# Shaping an antibody against a clostridial ACT domain protein

The target is an ACT domain-containing protein from Clostridia, possibly represented here by a single domain.

Target sequence: MAIKQLTVFIQNKKGSVASVTEILSKNNVNLRALSIAETQDFGILRIVVNDNQTAEKVLTENGYLIKNIDIVGVKIGDEPGQLTSALNVLDYAGINVEYLYAFMARTEKHAYVVLRVEENEEAECVLTNAGFKLITQADVDKL

The binder is an antibody Fv, starting from: VH: QVQLVESGGGVVQPGGSLRLSCAASGFTFSRANMHWVRQVPGKGLEWVAIINDGGGIKYYADSVQGRFTISRDNSKKTLFLRMNSLRAEDTAVYYCAKFDYKSLTILYWGQGTLVTVSS VL: DIQMTQSPSTLSASVGDRVTITCRASQGVGSYLAWYQQKPGKAPKLLIYKASTLQSGVPSRFSGSGSGTEFTLTITSLQPEDFATYYCQQSYNITTFGQGTKVEIK

The predicted pose of the binder on its target:
């Protein structure tokens, strides 16, 4: 059960990320997780939000190019090595993790991460059969 | 060749305790996620518990939560199930089982060990 | 938990018959469903994984189909060794089994 990532293409210049987050804040969209990557030509802002519909609408209205993709969300326990264990079982199954990033919010006992893989259902199956709990879009909305 | 051999089954009174063992060979035990699955004679299969490769993640079926403890000793290639506060409904054949990363399901099972809870 | 419901619970058939067993999940499981055969006194044997992929060494008269919530195991020409109990299992999250289908001699 994948969750939604918005991929926002931004210019590599001062204030670009802040402008995106300001638009989301003004429209009551909560930012649950983010990551930025840069290419030679532009920046890629990856975000997970509580209201994808509103976020896509307001960012498009403000001239941003948006791409929706599905990503895998996983609940990581507080004990040492649990993230490593998740990555190891994916490796044992031959699943490449293209990138990952963490949610800003966590509980005292748990952290949440998202993973980009080629085949979401395969990765989900591997993780759940290793005892990890997955995150639904409903879970994202409630954080 | 993957082999799983359960032991430690027997007859026990209600409220009693038992510890099951599963000796593993033919694969890298320390990389494997391991399960216990049980079957009441003449009835269906019921998943009982999982432990991940390092032992840091453990989950239990609701029917055994708080009474059973799954554990492992990777140096001895052995999986364990400690069963406390046993009830008549815990009477079953208990299988040690290994998840297979290619089929993405349980492929390898032991022969099972019988636990009988009766007064 | 994802509930798995098999039908029928018992099926009487003759050698050579085509038999069909269905499995229904309470939630979508994609293609992550396995079929097992179990004979008395033996551990379950994997027949089919990922809904439709035949496990190595399993005869081609066995086939599986379906996705999401509805799945089918078919034996196209029942053989004497196929009289057994069959279980479906979802492996999308923590493993749950169907209650089983016993295939008996008519």
């Amino acid at each position: 059960m994948a969750i939604k990532q918005l991929t926002v293409f931004i210019q590599n210049k001062k204030g670009s990320v802040a402008s995106v987050t300001e638009i989301l804040s003004k429209n009551n969209v909560n930012l649950r997780a983010l990551s930025i990557a840069e290419t030679q030509d532009f920046g890629i802002l990856r975000i997970v939000v509580n209201d994808n519909q509103t976020a896509e609408k307001v960012l498009t209205e403000n001239g941003y190019l948006i791409k929706n993709i599905d990503i895998v969300g996983v609940k990581i326990g507080d004990e040492p090595g649990q993230l490593t264990s998740a990555l190891n079982v994916l490796d044992y199954a031959g699943i490449n993790v293209e990138y990952l990033y963490a949610f800003m919010a966590r509980t005292e006992k748990h952290a949440y991460v998202v993973l980009r893989v080629e085949e979401n259902e395969e990765a989900e199956c591997v993780l759940t059969n290793a005892g990890f709990k997955l995150i639904t879009q409903a879970d994202v909305d409630k954080l | 060749q993957v082999q799983l051999v359960e032991s430690g089954g027997g007859v026990v009174q209600p409220g009693g305790s038992l510890r099951l063992s599963c000796a593993a060979s033919g694969f890298t035990f320390s990389r494997a996620n391991m399960h216990w699955v049980r079957q009441v004679p003449g009835k269906g299969l019921e998943w009982v518990a999982i432990i991940n490769d390092g032992g840091g993640i453990k989950y239990y079926a609701d029917s055994v939560q708080g009474r059973f403890t799954i554990s492992r000793d990777n140096s001895k290639k052995t999986l364990f199930l400690r069963m406390n506060s046993l009830r008549a409904e815990d009477t079953a054949v208990y299988y040690c089982a290994k998840f297979d990363y290619k089929s993405l399901t349980i492929l390898y099972w032991g022969q099972g060990t019988l636990v009988t809870v009766s007064s | 938990d994802i509930q798995m419901t098999q039908s029928p619970s018992t099926l009487s058939a003759s050698v050579g018959d085509r038999v069909t067993i269905t499995c229904r999940a309470s939630q979508g499981v994609g293609s992550y469903l396995a079929w097992y055969q179990q004979k008395p006194g033996k551990a379950p044997k994997l027949l089919i994984y990922k809904a439709s992929t035949l496990q190595s060494g399993v005869p081609s008269r066995f086939s599986g189909s379906g996705s999401g919530t509805e799945f089918t195991l078919t034996i196209t020409s029942l053989q004497p060794e196929d009289f057994a109990t069959y279980y479906c299992q979802q492996s999308y999250n923590i493993t749950t089994f169907g209650q089983g289908t016993k295939v008996e001699i008519k």

The site spans two helical stretches, Q82 to A93 and E121 to A130, along with G131 to K133 and the N-terminal M1. Binder residues carry H: for the heavy chain or L: for the light chain, and target residues have no prefix. Numbering is sequential along each chain. All structures and binding effects here are computed, not measured.

## Round 1

We begin with H:Y59->W + L:Y32->W. H:Y59 rests on K133, while L:Y32 lies against E121, E122 and C125 and hydrogen-bonds to the E122 backbone. The pair is predicted to be harmless but no help, so the starting antibody remains the working design. H:W59 gains a hydrogen bond to the G131 backbone, while those to E122 and M1 disappear. Gains and losses may cancel.

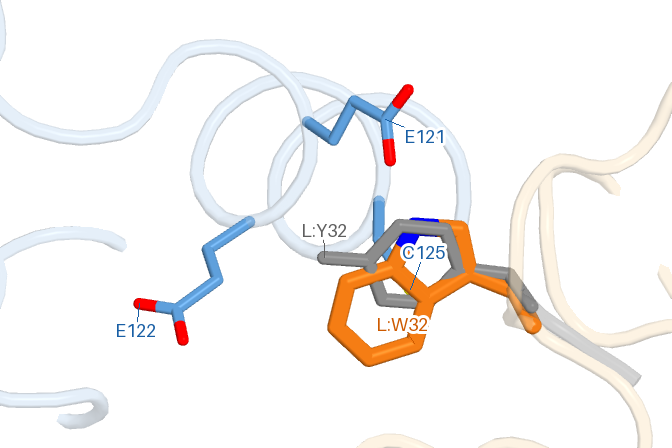
L:Y32->W beside E121, E122 and C125, with the old side chain gray, the new one orange and target residues blue. Here and below, any dashes link polar atoms that lie close in one sampled model; only those that persist from model to model count as bonds in the text.

## Round 2

In H:I57->E + L:N93->T, the isoleucine contacts Q82, G131 and F132, and the asparagine grazes T128 and N129. This variant is predicted to bind more weakly. L:T93 reaches M1, but H:E57 loses Q82 and L:Y92 loses its hydrogen bond to M1. A charge beside nonpolar F132 may be costly.

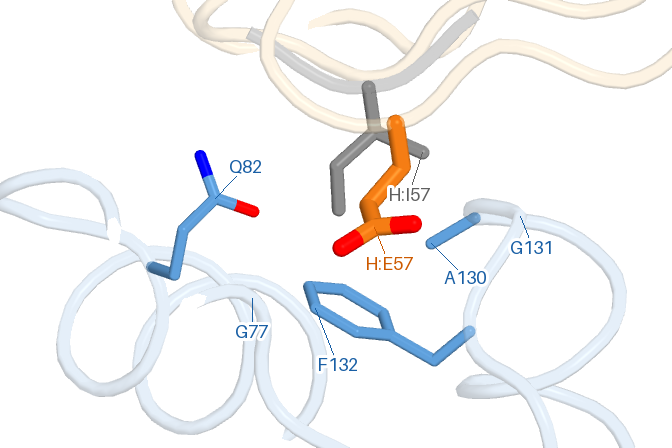
H:I57->E near Q82, G131 and F132.

## Round 3

H:D53->T + H:G56->L replaces an aspartate hydrogen-bonded to S85 and a glycine skimming E79 and Q82. Affinity is expected to stay about level, and neither substitution is kept. Both new residues only brush the target. Hydrogen bonds to S85 vanish, perhaps offset by one from H:Y59 to the G131 backbone.

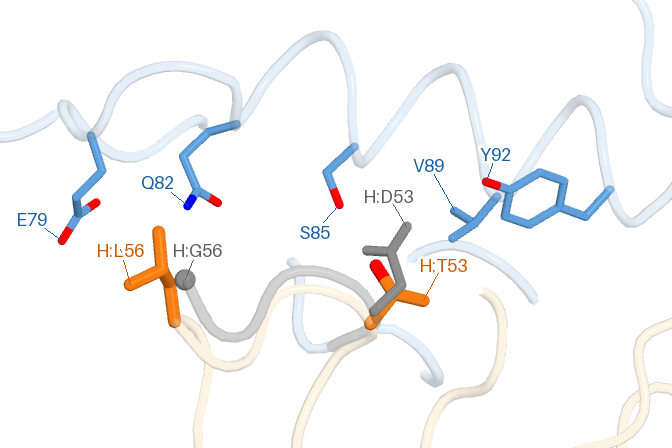
H:D53->T + H:G56->L near E79, Q82, S85 and V89.

## Round 4

Next comes H:R31->I + H:F99->W. The arginine leans on target Y92 and the phenylalanine on N129. The pair is predicted to be helpful and enters the working design. H:I31 keeps the Y92 contact, while H:W99 adds V126 and a hydrogen bond to N129, though some contacts with A130 and S85 lapse elsewhere. Better nonpolar packing at either position could be responsible.

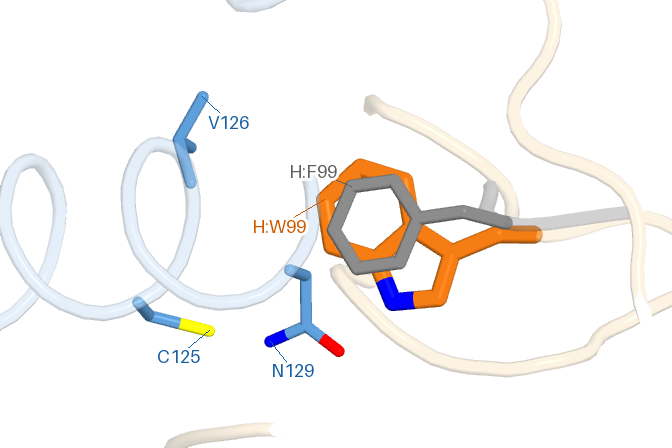
H:F99->W beside C125, V126 and N129.

## Round 5

H:Y59->R + L:Y32->L removes two tyrosines. The first now touches G131 and bonds to its backbone, and the second still covers E121, E122 and C125. The result is predicted to bind more tightly, and both substitutions carry forward. H:R59 holds G131 and also reaches K133, while L:L32 retains E121 and C125. Arginine's long reach or leucine's compact fit may explain the gain.

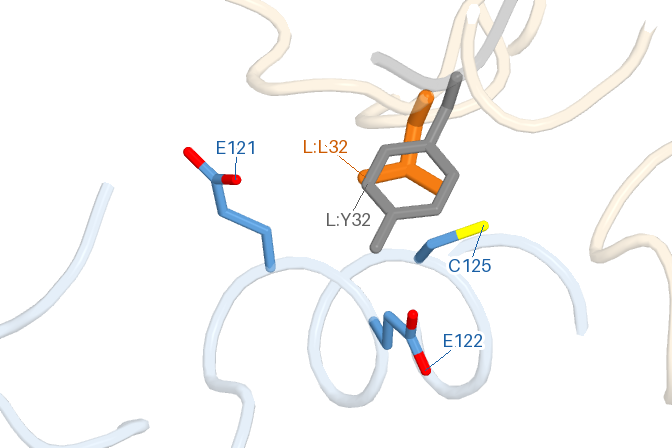
L:Y32->L beside E121, E122 and C125.

## Round 6

Consider H:Y101->I + L:Y92->F. H:Y101 sits on V89, Y92 and A93. L:Y92 contacts M1, E121 and E124, with hydrogen bonds to E124, the M1 backbone and, through its own backbone, T128. The change is expected to reduce affinity sharply. No reliable bound arrangement emerges, so contacts cannot explain the loss, though removing a ring and a hydroxyl from separate patches may weaken both.

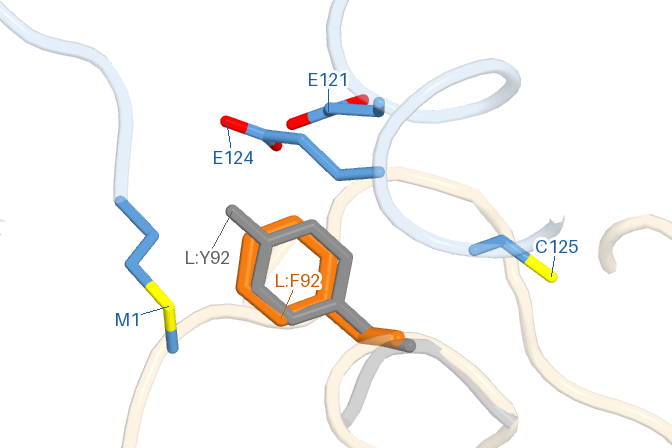
L:Y92->F laid onto the earlier design's pose, near M1, E121, E124 and C125.

## Round 7

H:I57->L + L:Y92->N alters the isoleucine on Q82, G131 and F132 and the tyrosine bridging M1 and E124. This design is predicted to bind far more weakly. H:L57 loses Q82, and L:N92 scarcely reaches the target. Asparagine is probably too short to replace the ring, although the leucine may share the blame.

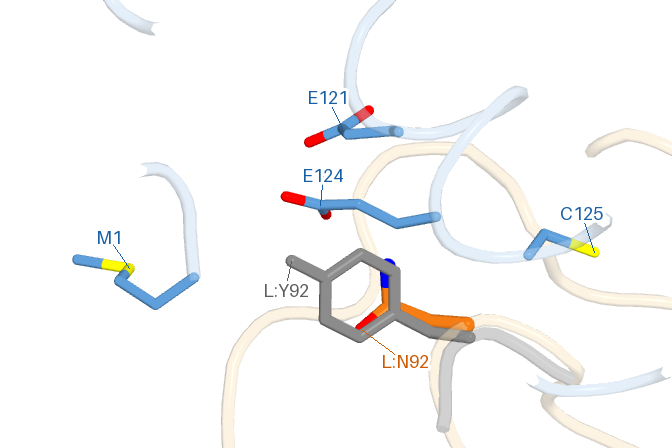
L:Y92->N near M1, E121 and E124.

## Round 8

With H:I31->V + H:R59->N, we shorten the isoleucine on target Y92 and the arginine spanning G131 and K133. The combination is predicted to be harmful. H:V31 hardly meets Y92, and H:N59 hydrogen-bonds to K133 but gives up G131. Lost reach at either position is a plausible cause.

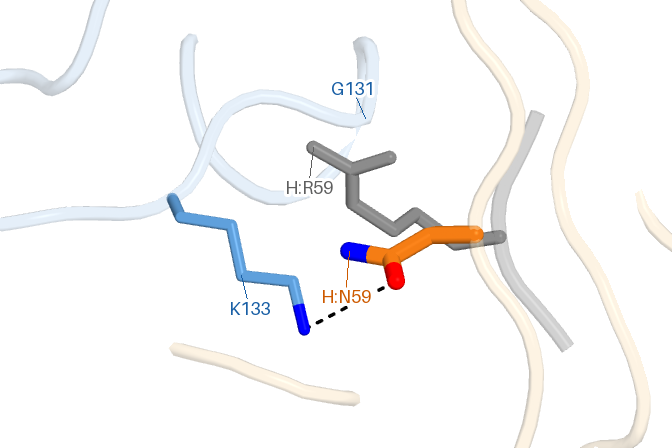
H:R59->N beside G131 and K133.

## Round 9

H:Y101->F + L:Y92->F takes the hydroxyls from the tyrosine on V89, Y92 and A93 and the one on M1, E121 and E124. Doing so is expected to reduce affinity. Both rings keep their packing partners, but L:F92 cannot hydrogen-bond to M1 or E124. That points to the light-chain hydroxyl, without isolating it.

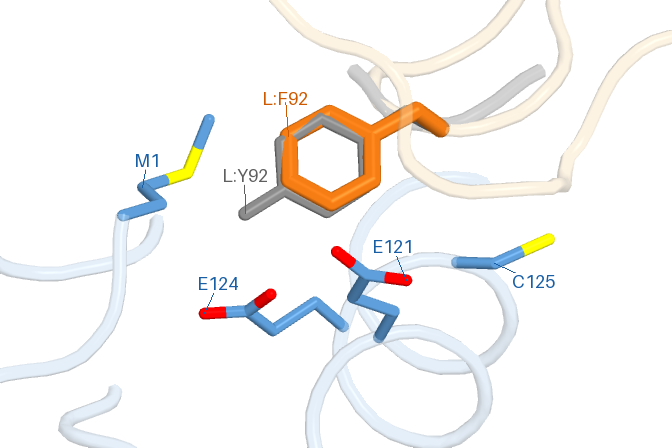
L:Y92->F beside M1, E121 and E124.

## Round 10

In H:W99->E + H:L104->N, the tryptophan lies against C125 and N129, and the leucine against E122. The pair is predicted to be very harmful, and the model cannot place the antibody with confidence. Both positions lose nonpolar surface, and the acidic helix may repel glutamate, but no contacts are available to confirm this.

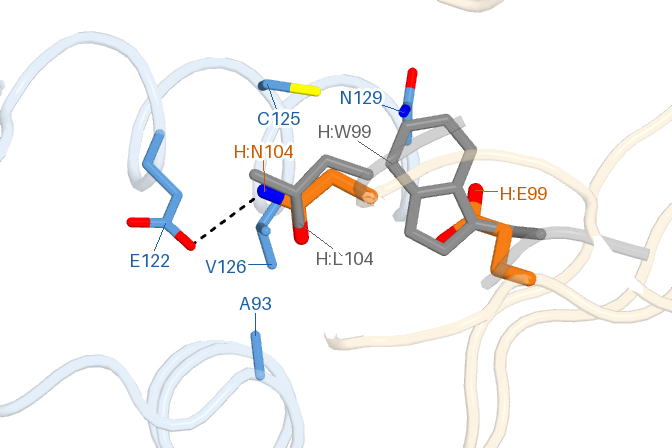
H:W99->E + H:L104->N with E122, C125, V126 and N129.

## Round 11

H:Y101->W + L:N93->Q enlarges the ring on V89, Y92 and A93 and lengthens a residue at the fringe of M1 and T128. The variant is predicted to bind much more weakly. H:W101 keeps its partners and adds V126, L:Q93 stays peripheral, H:D53 bonds to target Y92, and H:I57 loses Q82. These contacts do not explain so large a drop.

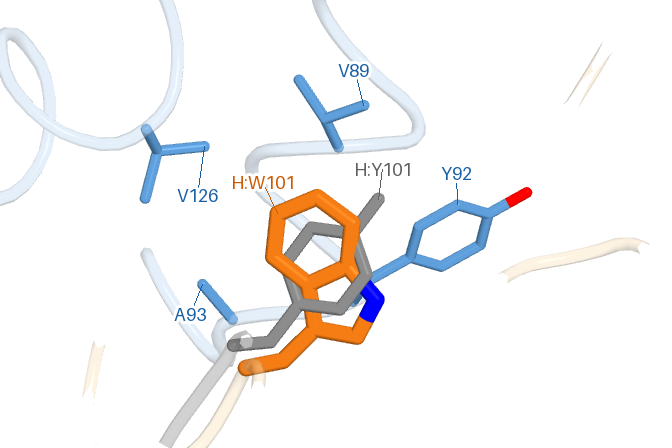
H:Y101->W among V89, Y92, A93 and V126.

## Round 12

H:R59->Y + H:W99->F restores two starting residues, replacing the arginine on G131 and K133 and the tryptophan on C125 and N129. Reverting them together is expected to reduce affinity. H:F99 keeps both partners, whereas H:Y59 bonds to K133 but leaves G131. Hydrogen bonds to the N129 and M1 backbones also disappear elsewhere, so lost backbone contacts may matter more than ring size.

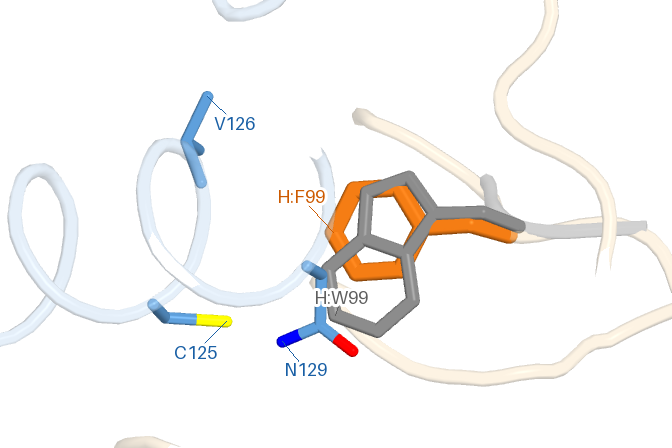
H:W99->F beside C125, V126 and N129.

## Round 13

L:L32->S + L:S91->F changes the leucine on E121 and C125 and a serine whose backbone bonds to N129. These substitutions are predicted to be harmful. L:F91 preserves that bond without adding packing, while L:S32 nearly loses touch with the helix. Serine is probably too small at L:32.

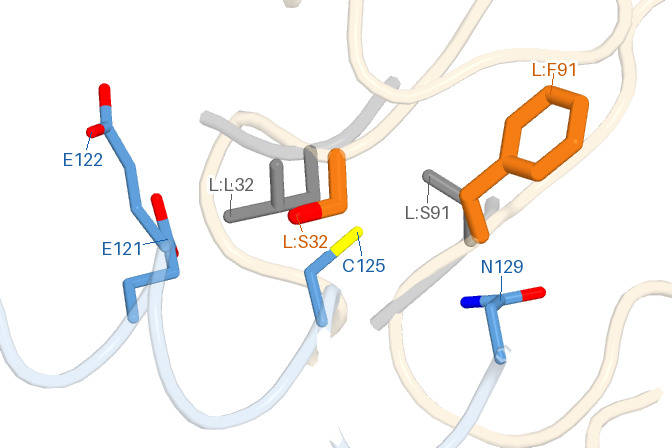
L:L32->S + L:S91->F near E121, C125 and N129.

## Round 14

Now take H:Y101->E + H:L104->Y, where the tyrosine covers V89, Y92 and A93 and the leucine meets E122. This is expected to reduce affinity greatly. H:Y104 gains C125, V126 and a hydrogen bond to E122, but H:E101 loses V89. Burying a charge on a nonpolar patch may outweigh the added contacts.

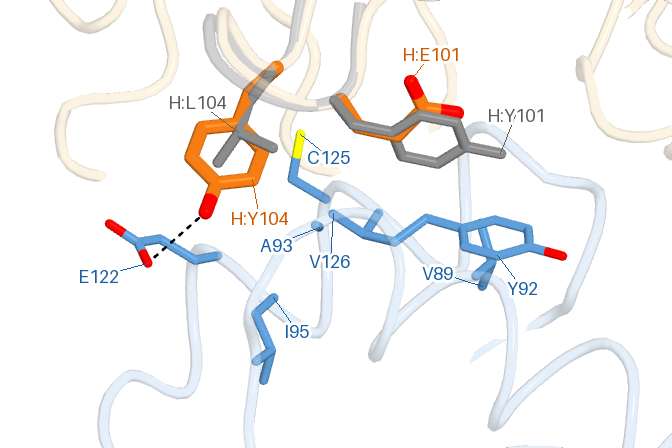
H:Y101->E + H:L104->Y near V89, Y92, A93, E122, C125 and V126.

## Round 15

The working design is still that of round 5. H:G56->N + L:I94->G changes a glycine skirting E79 and Q82 and an isoleucine grazing T128. The variant is predicted to bind more tightly and becomes the working design. H:N56 hydrogen-bonds to S85, the L:G94 backbone to T128 and N129, and H:D53 to target Y92. Asparagine supplies a polar partner, and glycine may let its loop settle closer; either could help.

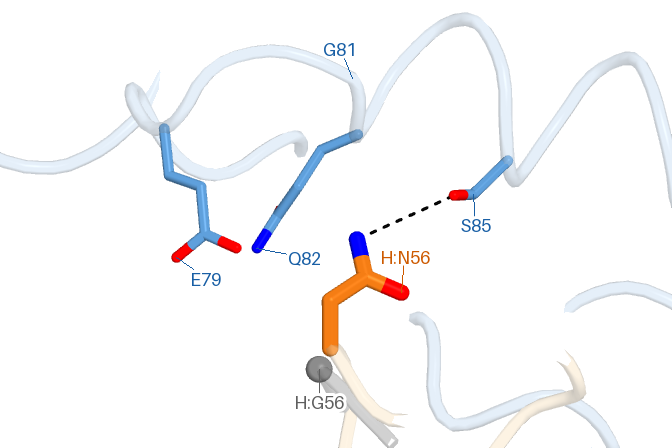
H:G56->N near E79, G81, Q82 and S85.

## Round 16

H:W99->N + L:Y92->M replaces two aromatics. The tryptophan touches C125 and V126 and bonds to N129, while the tyrosine engages M1, E121, E124 and T128. The pair is predicted to be severely harmful. With no dependable model of the complex, we can only suspect that the flat rings are missed.

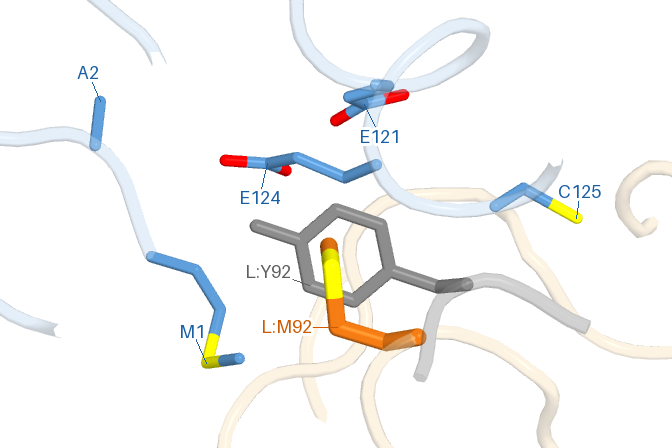
L:Y92->M with M1, E121 and E124.

## Round 17

H:W99->F + H:L107->D changes that same tryptophan on C125, V126 and N129, plus a leucine with no consistent target contact. The combination is expected to enhance affinity and is kept. H:F99 retains C125 and N129 without the hydrogen bond, H:Y101 picks up V126, and H:N33 settles against N129. H:D107 makes no steady contact either, so it may act indirectly on loop shape. The contacts leave the cause open.

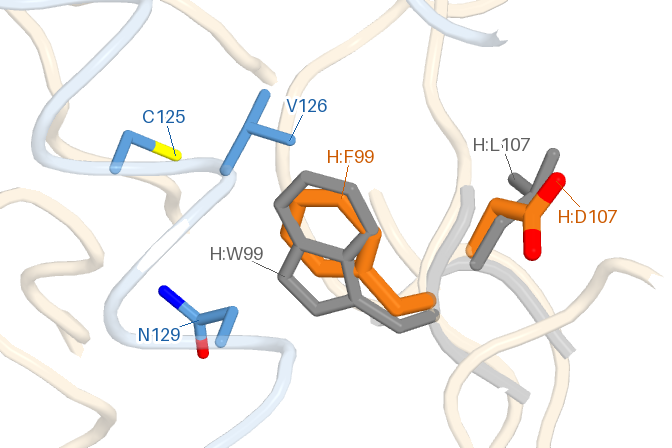
H:W99->F + H:L107->D with C125, V126 and N129.

## The resulting design

The best design is that of round 17, predicted to bind far more tightly than the start, with a confidently modelled interface. It carries H:R31->I + H:G56->N + H:Y59->R + H:L107->D + L:Y32->L + L:I94->G.

Final sequence: VH: QVQLVESGGGVVQPGGSLRLSCAASGFTFSIANMHWVRQVPGKGLEWVAIINDGGNIKRYADSVQGRFTISRDNSKKTLFLRMNSLRAEDTAVYYCAKFDYKSLTIDYWGQGTLVTVSS VL: DIQMTQSPSTLSASVGDRVTITCRASQGVGSLLAWYQQKPGKAPKLLIYKASTLQSGVPSRFSGSGSGTEFTLTITSLQPEDFATYYCQQSYNGTTFGQGTKVEIK

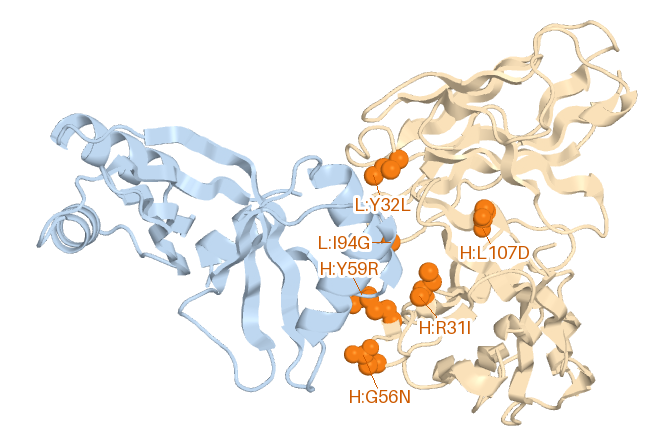
The whole final complex, with the target pale blue, the binder pale orange and side chains that differ from the start as orange spheres.

## What this target wants

Because substitutions come in pairs, preferences at single positions are inferences. The predictions favor an aromatic core: tyrosine at L:92, bonding to M1 and E124; tyrosine at H:101, over V89, Y92 and A93; and phenylalanine or tryptophan at H:99, against C125 and N129.

Around this core, they favor isoleucine at H:31 and H:57, leucine at L:32 and H:104, and a long arginine at H:59 reaching G131. Asparagine at H:56 and glycine at L:94 add hydrogen bonds to S85, T128 and N129.

They disfavor glutamate at H:57, H:99 or H:101, side chains too short to reach from H:31, H:59 or L:32, and every tested replacement of H:Y101 or L:Y92.